# A helical minibinder against the quinol monooxygenase YgiN

Target, YgiN from Allokutzneria: MILEVAEILVQPGEEEEFEAAYRVAVTHLLGSAGCHSARLTRGVENPSRFVLFVEWESVQAHTEGFRNSPAFTRWREGIGRFLVGTPRVEHFVPAGE

Starting binder: SMAEIQRLGLELNALYRQKHAVEKKMERQGLGNPELIAELARLEREIAVVFTKLTALEKAAGVGF

Here is the predicted structure of the unmutated complex.
Amino acid sequence: MILEVAEILVQPGEEEEFEAAYRVAVTHLLGSAGCHSARLTRGVENPSRFVLFVEWESVQAHTEGFRNSPAFTRWREGIGRFLVGTPRVEHFVPAGE
Amino acid sequence: SMAEIQRLGLELNALYRQKHAVEKKMERQGLGNPELIAELARLEREIAVVFTKLTALEKAAGVGF
């Protein structure tokens, strides 16, 4: 199991609309081969900063499978208008409790 | 370069915003307005170009969604 952690900065004042758009767009992510779960979180200190947690079967399921698929195009179309800059994305393995 | 990735990312996000605005106009005015159809087609072509460039650069740099 690989955990993708994506930091997403959203235009201030559009956070609730982004959340609604995410609920639709996430179906493309969850439908991708090797995607096991997705959880969107919203910053308490900065409500315009979101962190998306995605469980993947492998890094390649995300970076090669999903990113090379029509699902990635649909995902980006669903949320793209809200983004400030490029999301910061990293991958983690479980290391303990 | 990371500067080019940032610039293309901003451009892509702006194009998606423009596309969304046209789609909202089409909902209000009906789907048959030829000027809005043409504008949507233009935006979709521009989006495809920027999306392809950006995703290739992101893949090479190991960054982005």
């Amino acid at each position: 199991m690989i955990l993708e952690v994506a930091e997403i900065l959203v235009q201030p004042g559009e956070e609730e609309e982004f959340e609604a758009a995410y609920r639709v767009a996430v179906t493309h992510l969850l439908g991708s081969a090797g995607c096991h779960s997705a959880r969107l979180t919203r910053g308490v200190e900065n409500p315009s900063r979101f962190v998306l947690f995605v469980e993947w079967e492998s890094v390649q399921a995300h970076t090669e499978g999903f990113r090379n698929s029509p699902a990635f195009t649909r995902w980006r179309e669903g949320i793209g208008r809200f983004l400030v800059g490029t999301p910061r994305v990293e991958h983690f393995v479980p290391a303990g409790e | 370069s990371m500067a080019e990735i940032q610039r293309l990312g901003l451009e892509l996000n702006a194009l998606y915003r423009q596309k969304h605005a046209v789609e909202k106009k089409m909902e209000r005015q009906g789907l048959g307005n030829p000027e809005l159809i043409a504008e949507l087609a233009r935006l979709e072509r521009e989006i495809a170009v920027v999306f392809t460039k950006l995703t290739a650069l992101e893949k090479a740099a190991g960054v982005g969604f």

The site centered on a helical stretch of the target from Phe72 to Phe82 and the loop that follows it, with Glu14, His62 and Arg67 nearby. On the binder's first helix, Tyr16 lay against target Arg76, Glu77, Gly80 and Arg81, while Asn13 and Arg17 hydrogen-bonded to the target backbone. On the second helix, Phe51 covered target Phe72, Thr73 and Arg76, and Glu58 paired with target Arg67. The binder's terminal Phe65 sat among largely hydrophobic target residues, including Ile8, Trp75, Ile79 and Pro87.

All structures and binding effects described here came from computation, with no experimental measurement. Each design was compared with the baseline, the best design up to that point.

## The second helix beside target Arg67

K59T increased predicted affinity. The binder's Lys59 had only grazed target Arg67 and Asn68, whereas Thr59 hydrogen-bonded to Arg67. A short, neutral hydroxyl side chain probably made a better neighbor for arginine than another positive charge did. Elsewhere, binder Asn13 lost its packing on target Gly80. K59T was carried into the baseline.

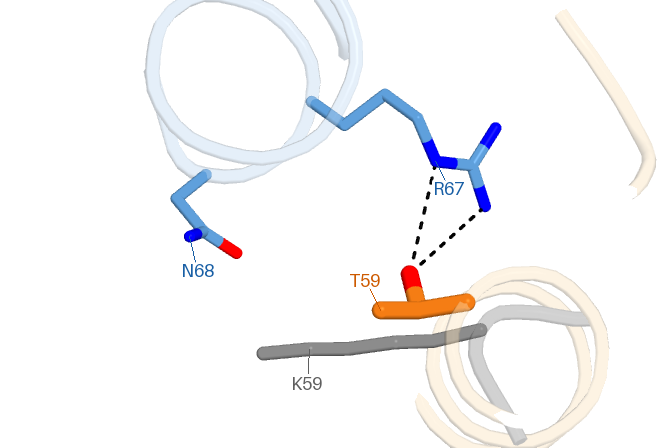
K59T beside target Arg67 and Asn68, with the old side chain in gray, the new one in orange and target residues in blue. In every panel, a dashed line is a polar contact in that particular model; a bond that most other predictions lack is treated as absent in the text.

## The first helix along target Arg81 and Leu83

With H20Y, predicted affinity was essentially unchanged. Binder His20 had rested on target Arg81, and tyrosine kept that contact while adding a hydrogen bond to target Glu17. The extra bond brought no evident benefit, perhaps because water could satisfy the same groups. His20 was retained.

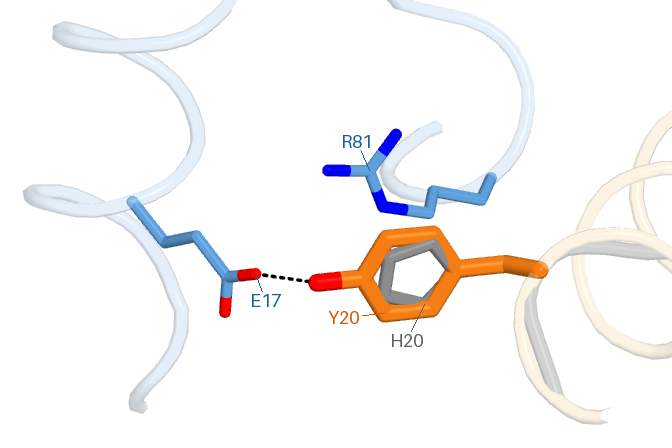
H20Y with target Glu17 and Arg81.

R17M decreased predicted affinity. Binder Arg17 had formed a salt bridge with target Glu14, packed on target Arg81 and hydrogen-bonded to its backbone. Methionine, long but uncharged, only brushed target Gln11 and Arg81. A new contact between binder Leu10 and target Gly85 came with it, but the substitution was dropped.

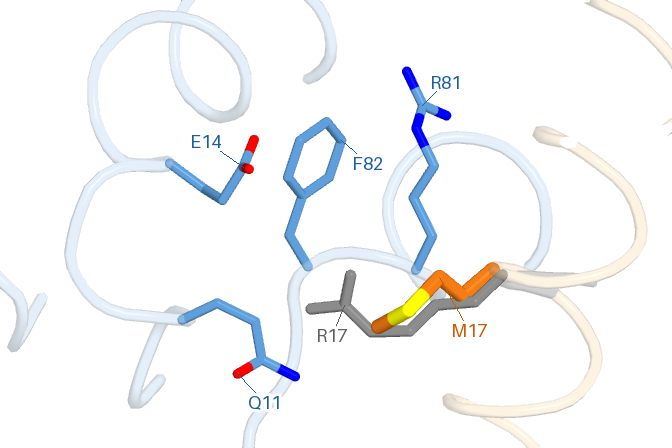
R17M near target Gln11, Glu14, Arg81 and Phe82.

Predicted affinity also fell with R17Y. Tyrosine still packed on target Arg81 and offered a hydrogen bond to Glu14 in place of the salt bridge, but the bond to the Arg81 backbone was gone. Reaching the same target residues was evidently not enough for this rigid ring to stand in for arginine.

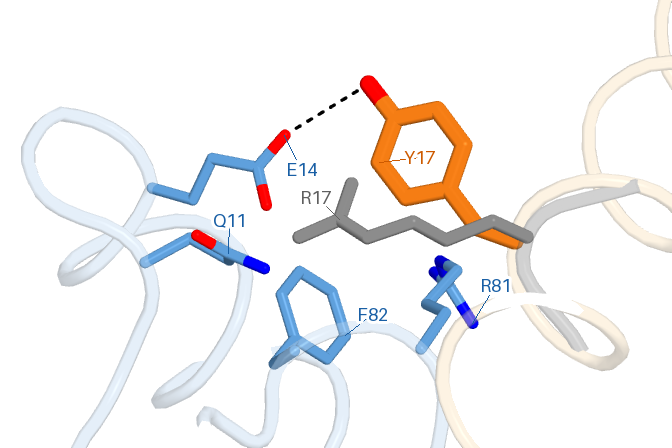
R17Y near target Gln11, Glu14, Arg81 and Phe82.

R17H likewise lowered predicted affinity. Histidine made none of arginine's polar contacts and had little contact with target Arg81. Binder Ile5 and Asn13 gained packing on target Thr86 and Gly80, respectively, but binder Glu23 came close to target Glu77, a potentially repulsive pairing. Arg17 stayed in the baseline.

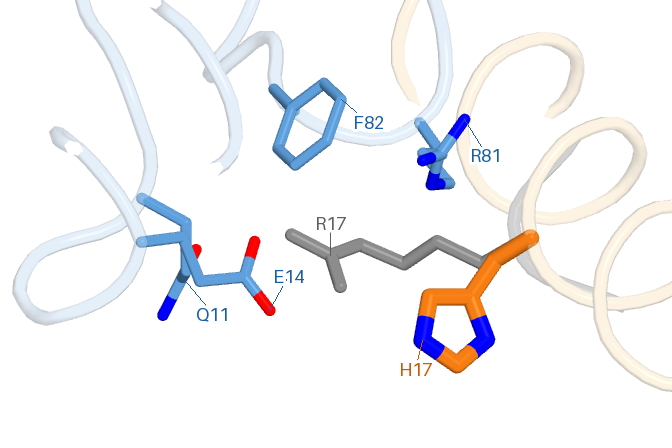
R17H near target Gln11, Glu14, Arg81 and Phe82.

For N13H, predicted affinity decreased. In the baseline, binder Asn13 packed on target Leu83 and hydrogen-bonded to the backbone at Leu83 and Gly85. Histidine kept the Leu83 contacts and leaned on Gly80 but lost the Gly85 bond, while binder Glu58 gained a salt bridge to target Arg76. The ring may have fitted awkwardly against this stretch of backbone, although the contacts did not establish a cause. Asn13 was kept.

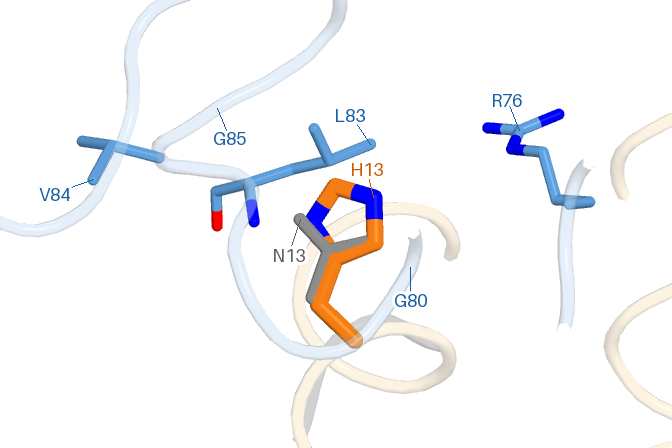
N13H with target Arg76, Gly80, Leu83, Val84 and Gly85.

## The two helices on either side of target Arg76

F51R caused a large decrease in predicted affinity. The binder's Phe51 had packed across target Phe72, Thr73 and Arg76, whereas arginine found no lasting contact. The substitution removed a broad nonpolar face and introduced positive charge near Arg76, and both probably counted against it. It was not kept.

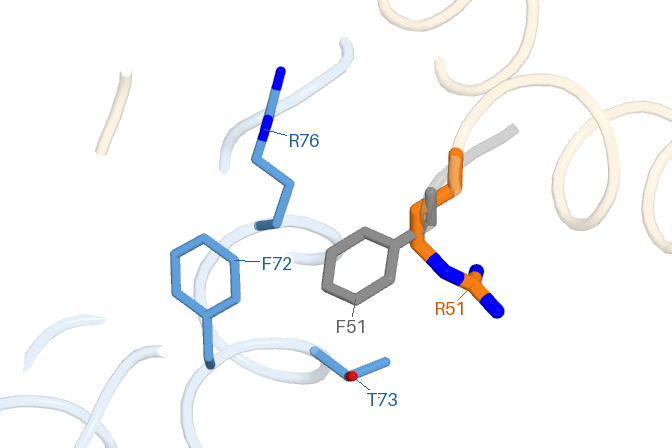
F51R with target Phe72, Thr73 and Arg76.

Predicted affinity rose with N13S. Where binder Asn13 had bonded to the target backbone at Leu83 and Gly85, serine bonded to it at Gly80, Arg81 and Leu83. Its hydroxyl appeared well suited to the exposed backbone groups where the target helix ends.

The surrounding interface also shifted. Binder Ile5 gained packing and a backbone hydrogen bond with target Thr86, and binder Leu10 settled on target Gly85. Binder Leu12, Lys19 and Phe65 lost their respective contacts with target Arg76, Glu77 and Phe72. The benefit may therefore have reflected this wider adjustment too. The baseline became K59T+N13S.

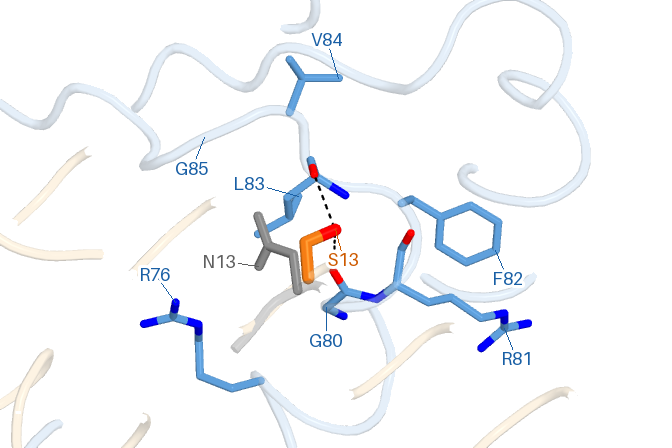
N13S with target Arg76 and the stretch from Gly80 to Gly85.

E58K decreased predicted affinity sharply. Binder Glu58 had formed a salt bridge with target Arg67, and with lysine in its place the binder could not be reliably positioned on the target. No new contacts could be assigned, but reversing the charge near target Arg67 and Arg76 plausibly turned attraction into repulsion. Glu58 was retained.

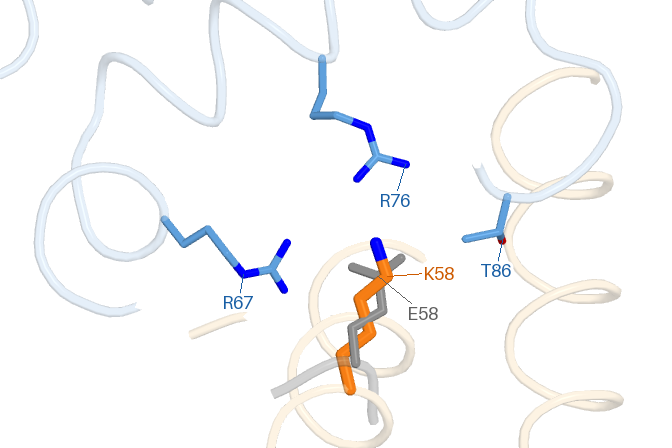
E58K laid onto the earlier design's pose, with target Arg67, Arg76 and Thr86.

## The first helix from target Glu77 to Gly85

Repeating H20Y on the new baseline again left predicted affinity about level. Tyrosine packed on target Arg81 as histidine had, this time without a bond to target Glu17. Either ring seemed adequate here, and His20 remained.

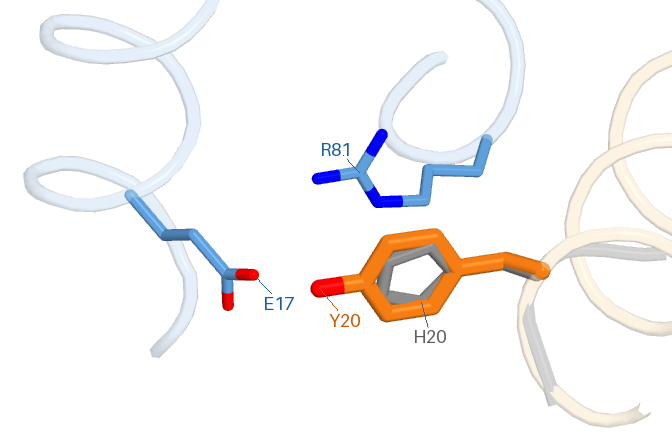
H20Y in the Ser13 background, with target Glu17 and Arg81.

A large drop in predicted affinity followed Y16S. Binder Tyr16 had spanned target Arg76, Glu77, Gly80 and Arg81, but serine reached only Arg81. Glycine leaves room on a helix surface for a ring to lie flat among the neighboring side chains, and serine was probably too small to fill it. Binder Phe65 traded target Val89 for Phe72, and the bond from binder Thr59 to target Arg67, absent in the Ser13 baseline, returned. Tyr16 was kept.

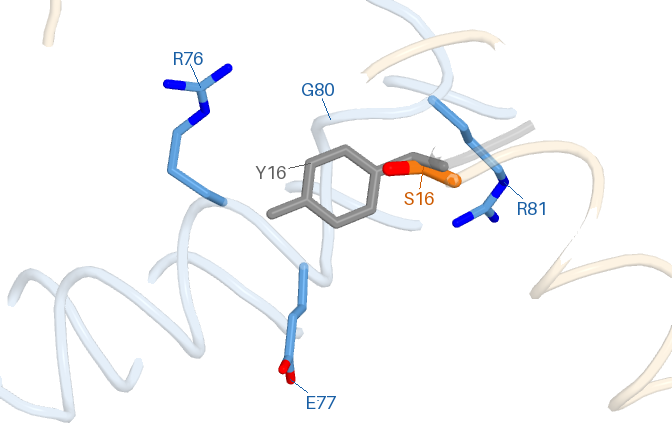
Y16S with target Arg76, Glu77, Gly80 and Arg81.

L10R made no appreciable difference to predicted affinity. Binder Leu10 had packed on target Val84 and Gly85, while arginine just skimmed Gly85. The leucine contact thus appeared to contribute little, and the baseline stood.

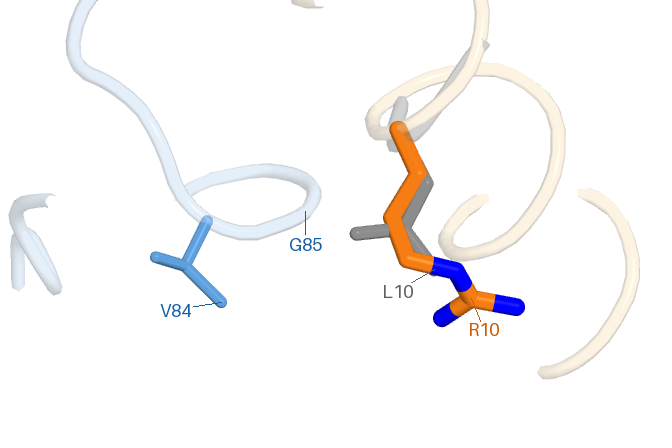
L10R with target Val84 and Gly85.

## The binder's tail and the contacts near target Gln11 and Glu14

Predicted affinity held roughly steady with F65K. Binder Phe65 had packed among target Ala6, Ile8, Trp75, Arg76, Ile79, Pro87 and Val89, with a backbone hydrogen bond to His62. Lysine lay differently, keeping Ala6, Trp75 and Pro87, reaching Leu29 and Leu52, and forming a salt bridge with Glu4. Its backbone bonds were to target Trp75 and Arg76.

Binder Glu58 and Val63 picked up contacts with target Thr86, and Thr59 bonded to target Arg67, while binder Ile5 lost its backbone bond and Leu10 its packing on target Gly85. Lysine's nonpolar stem and charged tip may together have compensated for the missing ring. Phe65 was retained.

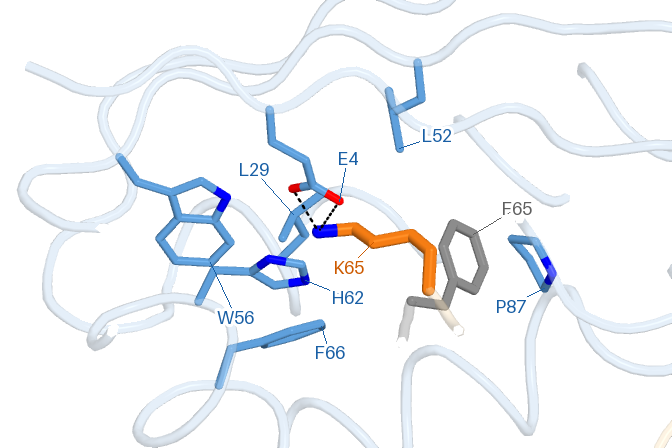
F65K with target Glu4, Leu29, Leu52, Trp56, His62, Phe66 and Pro87.

R17A left predicted affinity about the same. Alanine gave up the salt bridge to target Glu14 and the bond to the Arg81 backbone, barely reaching Arg81 at all. Binder Thr59 regained target Arg67, and binder Phe65 exchanged target Val89 for Leu83. Arginine's polar contacts were thus dispensable in this background, so their loss was an incomplete explanation for the earlier decreases. The larger replacements may have carried a cost of their own. Arg17 remained.

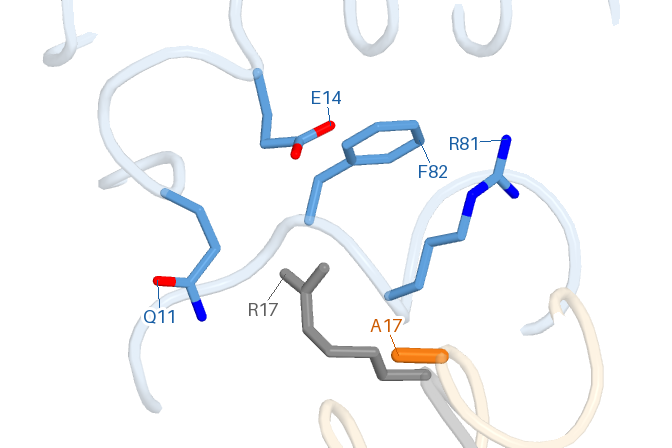
R17A near target Gln11, Glu14, Arg81 and Phe82.

On this same baseline, R17M decreased predicted affinity once more. Methionine packed on target Arg81 but made neither of arginine's polar bonds. Binder Lys19 and Thr59 regained target Glu77 and Arg67, and binder Phe65 shifted from target Val89 to Phe72. These contacts did not explain why methionine fared worse than alanine, though a bulky nonpolar group may have suited the polar surroundings poorly. The baseline was unchanged.

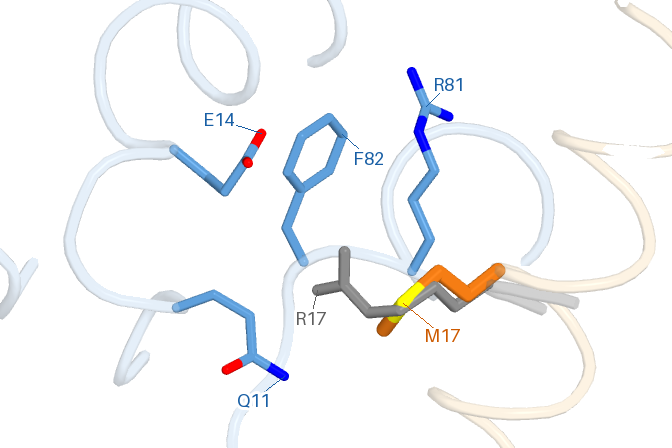
R17M in the Ser13 background, near target Gln11, Glu14, Arg81 and Phe82.

F65Y lowered predicted affinity. Tyrosine hydrogen-bonded to target Glu4 and packed on Leu52 and Phe66, keeping Ala6, Trp75 and Pro87 but leaving Ile8, Arg76, Ile79 and Val89. Its backbone bonded to target Arg67 as well as His62. Binder Lys19, Glu58 and Thr59 gained polar contacts, while Ile5 lost its backbone bond to target Thr86.

Lysine had made a similar move without penalty. One possible difference was that its flexible chain and salt bridge repaid the lost packing, whereas a rigid ring with a neutral hydroxyl did not. Phe65 stayed.

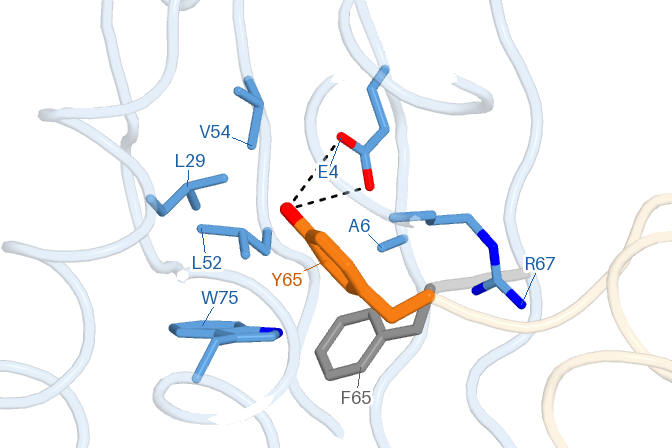
F65Y with target Glu4, Ala6, Leu29, Leu52, Val54, Arg67 and Trp75.

S13K increased predicted affinity. Lysine gave up serine's bonds to the target backbone at Gly80 and Arg81 but kept the one at Leu83, packed on Arg81 and Leu83, and hydrogen-bonded to target Gln11. Binder Lys19 paired again with target Glu77, and both Thr59 and the Phe65 backbone bonded to target Arg67. Binder Ile5 and Leu10 let go of target Thr86 and Gly85.

Since both serine and lysine improved on asparagine while histidine did not, size alone could not account for position 13. The ability to place a hydrogen-bond donor well, without a rigid ring, seemed more relevant. Lys13 was carried forward.

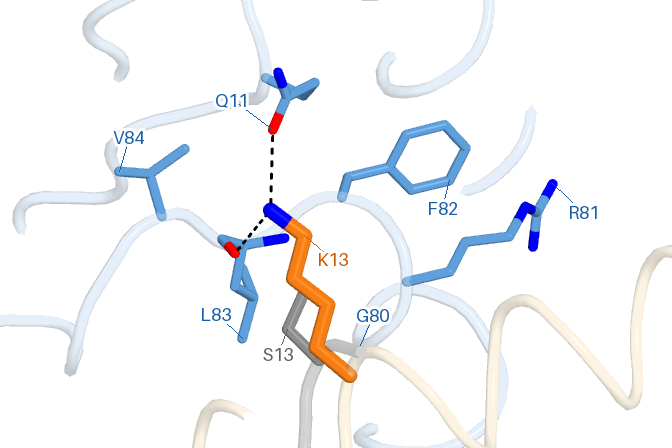
S13K with target Gln11 and the stretch from Gly80 to Val84.

## The resulting complex

The best design overall was N13K+K59T relative to the start, with position 13 having passed through serine. Its predicted affinity was much higher than that of the starting binder, and its interface was modelled with confidence.

Final binder: SMAEIQRLGLELKALYRQKHAVEKKMERQGLGNPELIAELARLEREIAVVFTKLTALETAAGVGF

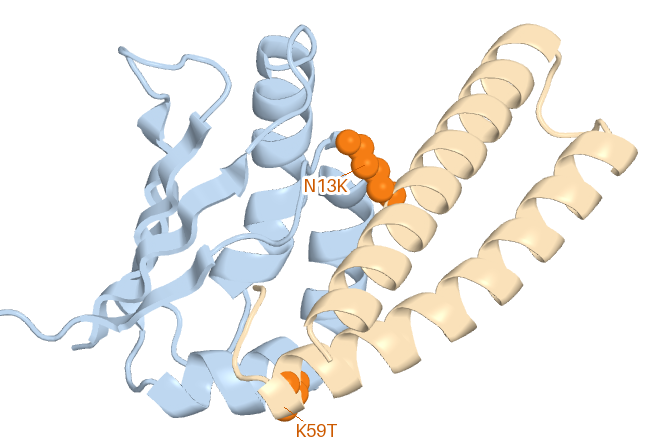
The final complex, with the target in pale blue, the binder in pale orange and the side chains that differ from the start as orange spheres.

## What the predictions favored for this target

The predictions favored aromatic side chains at binder positions 16 and 51, with tyrosine over target Gly80 and its neighbors and phenylalanine across target Phe72, Thr73 and Arg76. They also favored an acid at position 58, which in the final model paired with both target Arg67 and Arg76. Serine at 16, arginine at 51 and lysine at 58 were the costliest substitutions.

The predicted gains came from polar positions: a neutral threonine at binder position 59 beside target Arg67, and a donor at 13 that reached the target Leu83 backbone, with lysine best and serine next. Binder position 17 accepted arginine or alanine, position 65 phenylalanine or lysine, and positions 10 and 20 tolerated the replacements tried.

Beyond keeping the aromatic contacts and the acid, the predictions favored avoiding extra positive charge near target Arg67 and Arg76, histidine at binder position 13, methionine, tyrosine or histidine at 17, and tyrosine at 65.